# Changing a minibinder against an NlpC/P60 protein

The starting design is a 65-residue minibinder whose three helices sit against a surface made mostly of loops. Its target is an NlpC/P60 domain-containing protein from Flavobacteriales. All structures and outcomes here are computed, and none has been checked by experiment.

Target sequence: MDSASKFLYVKLINDIVPHWYDTTWDFNGHTNIPNEGDIACGYFVSTTLKHLGFNLNRYKMAQQAGLIAAQVLQSKDELKRFSNLSFETLKQKLNSVYADGIYFVGLDNHVGYILIKDKELYFLHSSYYDDKVMIEPAETSPCFSSSFYVFAEITTNKDLIKKWILNTRLEIPVS

Starting design: MTRRERDEKRYKEYDIAFLIKLLKAKVYQIERYLTEGNLEKAKSALEDFILIYKVLEEKIKEENQ

Predicted structure:
Amino acid sequence: MDSASKFLYVKLINDIVPHWYDTTWDFNGHTNIPNEGDIACGYFVSTTLKHLGFNLNRYKMAQQAGLIAAQVLQSKDELKRFSNLSFETLKQKLNSVYADGIYFVGLDNHVGYILIKDKELYFLHSSYYDDKVMIEPAETSPCFSSSFYVFAEITTNKDLIKKWILNTRLEIPVS
Amino acid sequence: MTRRERDEKRYKEYDIAFLIKLLKAKVYQIERYLTEGNLEKAKSALEDFILIYKVLEEKIKEENQ
Repeated sequence: MDSASKFLYVKLINDIVPHWYDTTWDFNGHTNIPNEGDIACGYFVSTTLKHLGFNLNRYKMAQQAGLIAAQVLQSKDELKRFSNLSFETLKQKLNSVYADGIYFVGLDNHVGYILIKDKELYFLHSSYYDDKVMIEPAETSPCFSSSFYVFAEITTNKDLIKKWILNTRLEIPVS
Repeated sequence: MTRRERDEKRYKEYDIAFLIKLLKAKVYQIERYLTEGNLEKAKSALEDFILIYKVLEEKIKEENQ
């Protein structure tokens, strides 16, 4: 992991996210302040990305379905998409194509981050099940179970990191 | 539009399977908040449960027509 990738990882996981743990989930939550108000799954992702310093519209990104939200971060042709897989098969496929790092994941009715560490998958999200921002093993998360998955690279995404450094606007794709 | 009206509109966009999953989540939340003594959040989860159940009931009736 190069220096910029390590800095992005540390800033998100060590500096930003710990303040957000236990912030209450709500369907319409869009707070900009950790543990003050509520935050929906899409807003948790878009807000923490904006706080990292990405140049994006956190409201518009949060309102997109997972496939469109993923395209804010990575071109459609580079996304990895999976359907109707067991967790074990999904994990094997992800480990075959992805290194350790932070990934956006879009699901049927939910979004969040997947942290891959030592080939294990951890789901970092605002949980509608536990009613709070949390990190948990993906295998046992009620919220991670889905028929459709889309992944966008974050810490391993050289084009995205370049946009981060240059303050390039991340656009919402037009269908 | 009120919060309840907005939530109801969003719940109507989900299929029956996901609505059932949301009901399960609310049952878990009610129990947890009551155990923690957080009556305000327990009541809020109960109100959400009732609204989701209403939407689910309507969807089931529509599918049986």

The binder's first helix meets target D26, F27 and N28, its second runs along target Y128 through D131, and its third reaches target T24. Each mutant is made from the running best, initially the starting design, and compared with it.

## K41H

Q: Binder K41, in the third helix, hydrogen-bonds to target T24. What does K41H do?

A: The mutant is predicted to bind worse and is set aside. H41 only grazes target T24, probably because histidine lacks lysine's reach.

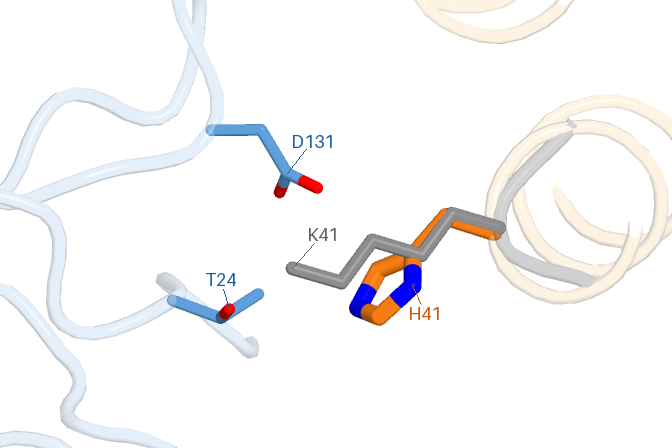
K41H beside target T24 and D131, with the old side chain gray, the new one orange and target residues blue. Here and below, any dashes link polar atoms that lie close in one sampled model; a bond that most other predictions lack is treated as absent in the text.

## A25M

Q: Binder A25, in the second helix, rests against target Y129. How does A25M fare?

A: Predicted binding is far weaker, so alanine stays. The binder cannot be placed reliably on the target, perhaps because methionine is too bulky for this close approach.

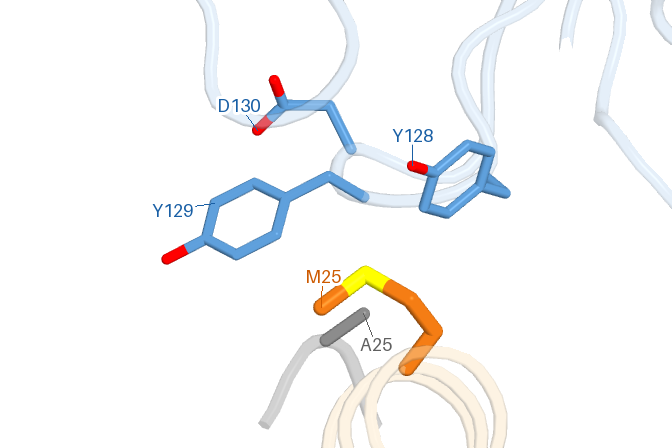
A25M with target Y128, Y129 and D130.

## K21M+Q29N

Q: In the binder's second helix, K21 hydrogen-bonds to the target backbone at P142 and S145. Binder Q29 does so at Y128 and Y129, and also touches target D131. What follows from K21M+Q29N?

A: The pair is predicted to bind far worse and is dropped. No dependable arrangement of the complex emerges. Methionine lacks lysine's donor group and asparagine is shorter than glutamine, so either change could break bonds to the backbone.

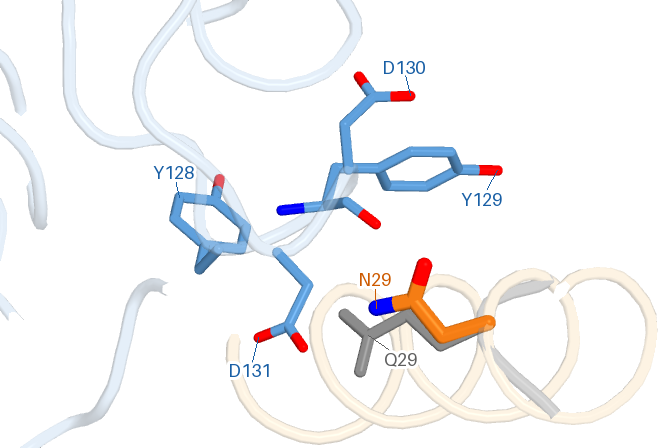
Q29N laid onto the earlier design's pose, with target Y128, Y129, D130 and D131.

## Y14Q+K41R

Q: Binder Y14, in a loop, lies against target F27 and N109, while binder K41 bonds to target T24. What does Y14Q+K41R do?

A: Predicted binding is stronger, and this becomes the running best. Q14 keeps the contact with target F27, while R41 lies along target T24 and forms a salt bridge with target D131. Binder F18 also gains contact with target F27, and binder A25 with target Y128. Arginine plausibly suits this acidic region, but neither change is tested alone.

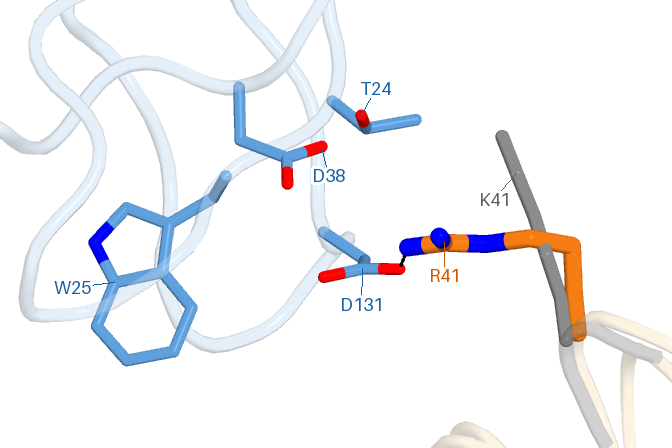
K41R with target T24, W25, D38 and D131.

## F18S

Q: Binder F18, in the second helix, nestles among target F27, N109 and Y128. What happens with F18S?

A: This mutant is predicted to bind far worse and is discarded. S18 touches and hydrogen-bonds to target N109 but reaches neither aromatic ring, and binder K21 and Q29 lose their bonds to target S145 and Y129, respectively. A small polar group apparently cannot replace the ring's packing.

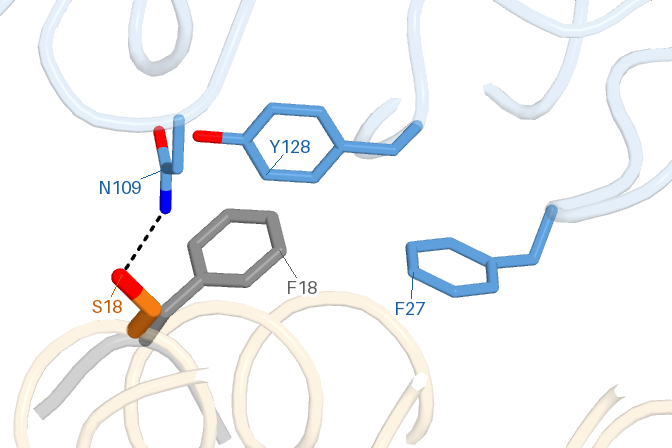
F18S with target F27, N109 and Y128.

## Y28T

Q: Binder Y28, in the second helix, leans on target Y129. How does Y28T compare?

A: Predicted binding is weaker, so tyrosine stays. T28 still touches target Y129, but binder Y33 stops packing against target D131. A short, branched side chain may support this patch less well than a flat ring.

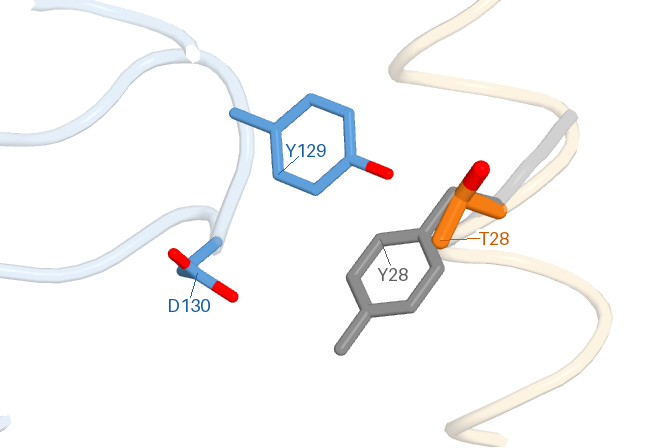
Y28T with target Y129 and D130.

## D7N

Q: Binder D7, in the first helix, hydrogen-bonds to target N28 and lies near target D26, which is also negative. What is the effect of D7N?

A: The mutant is predicted to bind better and becomes the running best. N7 hydrogen-bonds to both D26 and N28 of the target. The neutral amide has nearly the same shape as the acid, and likely turns a repulsion into an attraction.

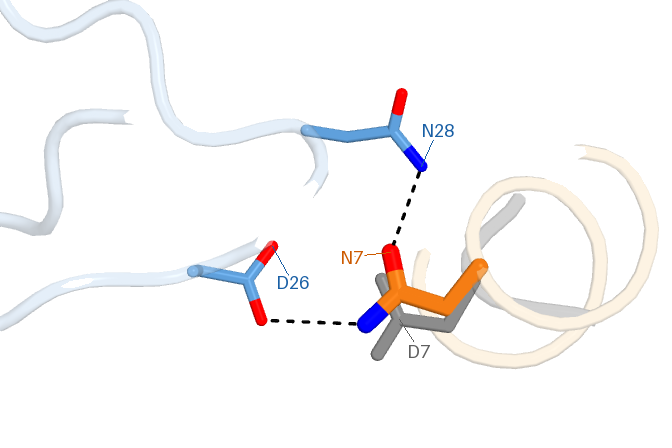
D7N with target D26 and N28.

## Y33S

Q: Binder Y33, in the second helix, presses against target D131 and hydrogen-bonds to it. What comes of Y33S?

A: Predicted binding is much weaker, and the change is dropped. S33 makes no lasting contact with the target, and binder R41 no longer rests on target T24. Serine has a hydroxyl too, but probably holds it too far away.

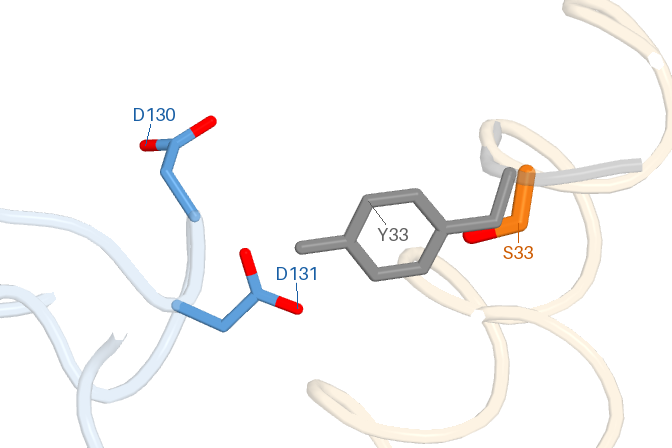
Y33S with target D130 and D131.

## Y28H

Q: Binder Y28 now touches target Y129 and D130, with a hydrogen bond to the latter. What does Y28H do?

A: Predicted binding is about the same, and the running best keeps tyrosine. H28 reproduces the packing and the hydrogen bond. Taken with Y28T, this suggests that a flat, polar ring serves the position.

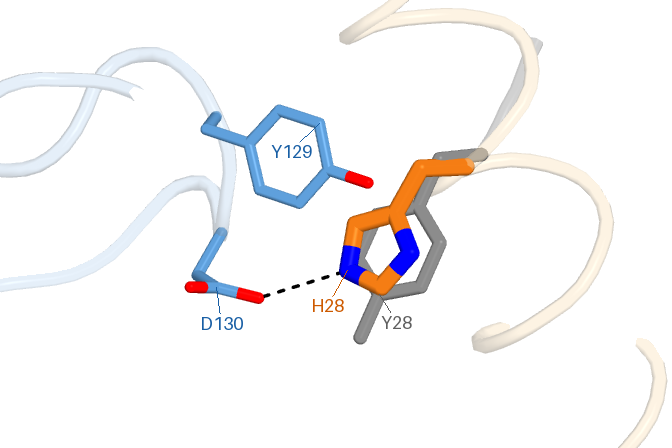
Y28H with target Y129 and D130.

## F18Y

Q: Binder F18 contacts target F27, N109 and Y128. What happens when F18Y adds a hydroxyl?

A: The mutant is predicted to bind worse, so phenylalanine stays. Y18 keeps those neighbours and adds a hydrogen bond to the backbone of target N109, while binder R10 loses its bond to the backbone of target F27. The contacts give no clear explanation, though fitting the hydroxyl in may shift the first helix.

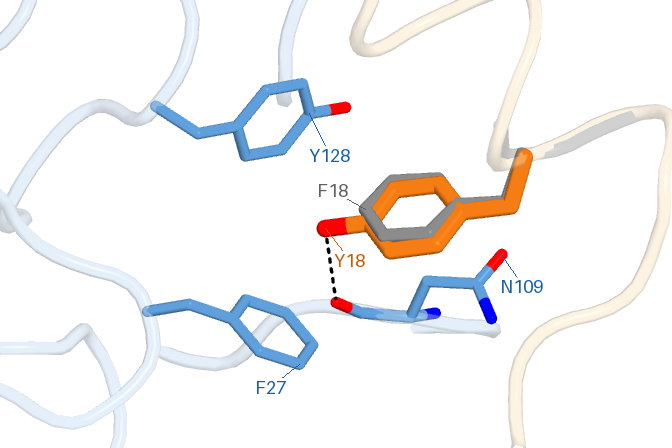
F18Y with target F27, N109 and Y128.

## Y33L

Q: Binder Y33 meets target D131 through both packing and a hydrogen bond. How does Y33L fare?

A: It is predicted to bind far worse and is not kept. L33 finds no stable partner on the target, and binder R41 again loses its packing with target T24. With serine and leucine both falling short, the site seems to need tyrosine's length and hydroxyl together.

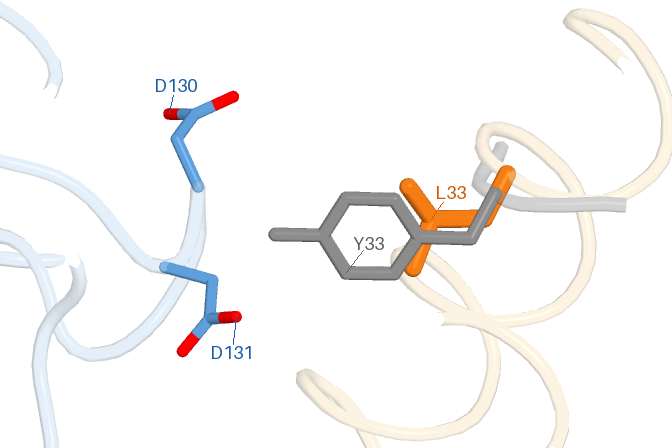
Y33L with target D130 and D131.

## A25G

Q: Binder A25 now sits against target Y128 and Y129. What follows when A25G removes its methyl group?

A: Predicted binding is essentially unchanged, and alanine remains. G25 only brushes target Y129. In light of A25M, smallness seems to matter more here than the methyl group's contacts.

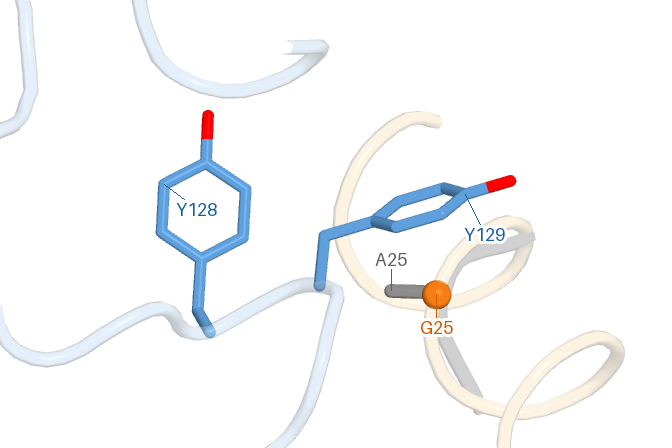
A25G with target Y128 and Y129.

## K21W+Y28Q

Q: Binder K21 touches target Y128 and bonds to the target backbone at P142 and S145. Binder Y28 touches target Y129 and D130 and bonds to the latter. What does K21W+Y28Q do?

A: Predicted binding is far weaker, and both changes are dropped. The binder's placement becomes too uncertain to describe new contacts. Tryptophan may crowd the site and lose lysine's bonds, and glutamine gives up a ring, but their effects cannot be separated.

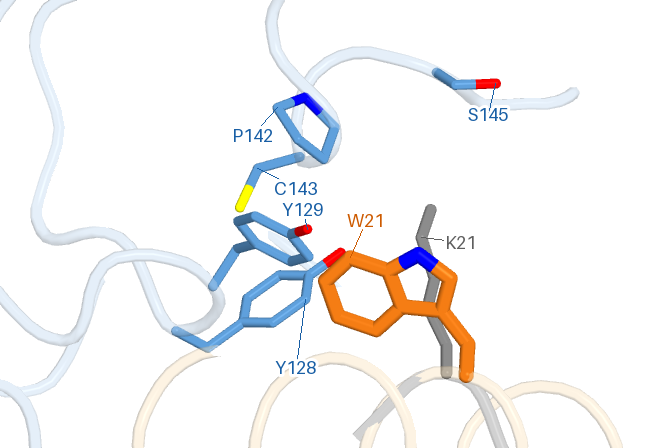
K21W laid onto the earlier design's pose, with target Y128, Y129, P142, C143 and S145.

## L22E

Q: Binder L22, in the second helix, lies against target Y128. What is the result of L22E?

A: The mutant is predicted to bind much worse, so leucine stays. E22 still touches target Y128, but among other shifts, binder A25 loses that contact and binder R32 loses its salt bridge to target D130. A charge is probably costly to bury against an aromatic ring, especially on an already acidic surface.

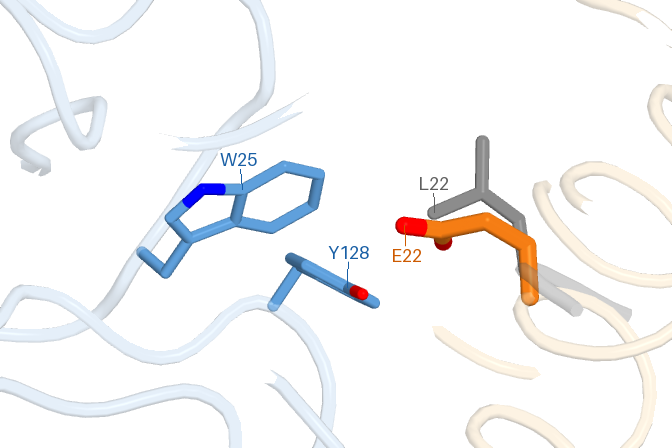
L22E with target W25 and Y128.

## S44R

Q: Binder S44, in the third helix, has no consistent contact with the target. What does S44R do?

A: Predicted binding is stronger, making this the running best. R44 forms salt bridges with target D26 and D38, and binder R41 also pairs with target D38. Bridges from binder R3 to target D38 and from binder R32 to target D130 are lost. Bringing a long, positive side chain to these acids likely outweighs the losses.

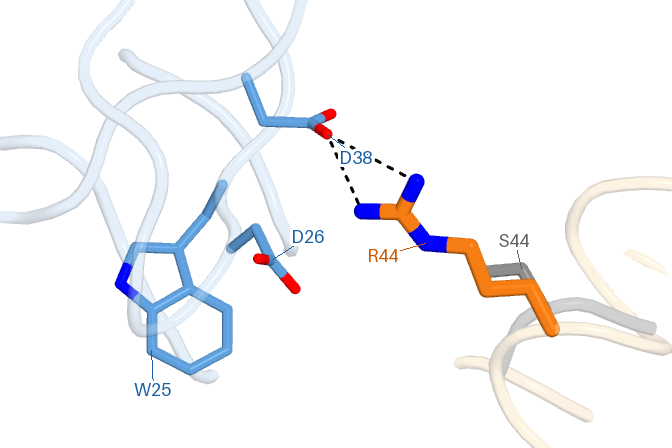
S44R with target W25, D26 and D38.

## R32F

Q: Binder R32, in the second helix, hydrogen-bonds to the backbone of target D130. How does R32F compare?

A: It is predicted to bind worse, so arginine stays. F32 does not settle against the target, and binder Y28 loses its packing with target D130. Phenylalanine cannot supply the hydrogen bond and is presumably a poor match for this acidic loop.

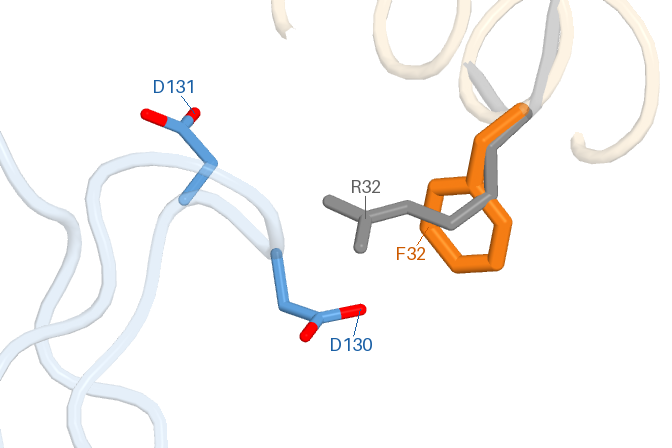
R32F with target D130 and D131.

## The final design

The best design overall carries D7N+Y14Q+K41R+S44R. It is predicted to bind far better than the start, and its interface is modelled with confidence.

Final sequence: MTRRERNEKRYKEQDIAFLIKLLKAKVYQIERYLTEGNLERAKRALEDFILIYKVLEEKIKEENQ

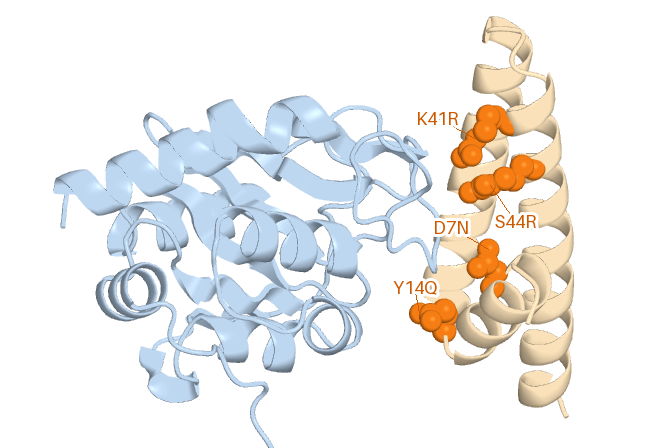
The whole final complex, with the target pale blue, the binder pale orange and the side chains that differ from the start as orange spheres.

## What this target wants from a binder

The predictions favor a nonpolar centre against target F27, Y128 and Y129. On the binder, that means phenylalanine at 18, leucine at 22 and a small residue, alanine or glycine, at 25.

Around that centre they favor polar side chains with enough reach: tyrosine at binder position 33 for target D131, tyrosine or histidine at 28, and arginine at 32. Binder K21 and Q29 bond to the target backbone and look worth keeping, although they are changed only in paired mutants.

Near target D26 and D38, the predictions favor a neutral amide at binder position 7 and arginine at 44. Arginine at 41 and glutamine at 14 are supported only as a pair.

The binder changes they disfavor are bulk at 25, acids at 7 or 22, serine or even tyrosine at 18, threonine at 28, phenylalanine at 32, and shorter side chains at 33 or 41.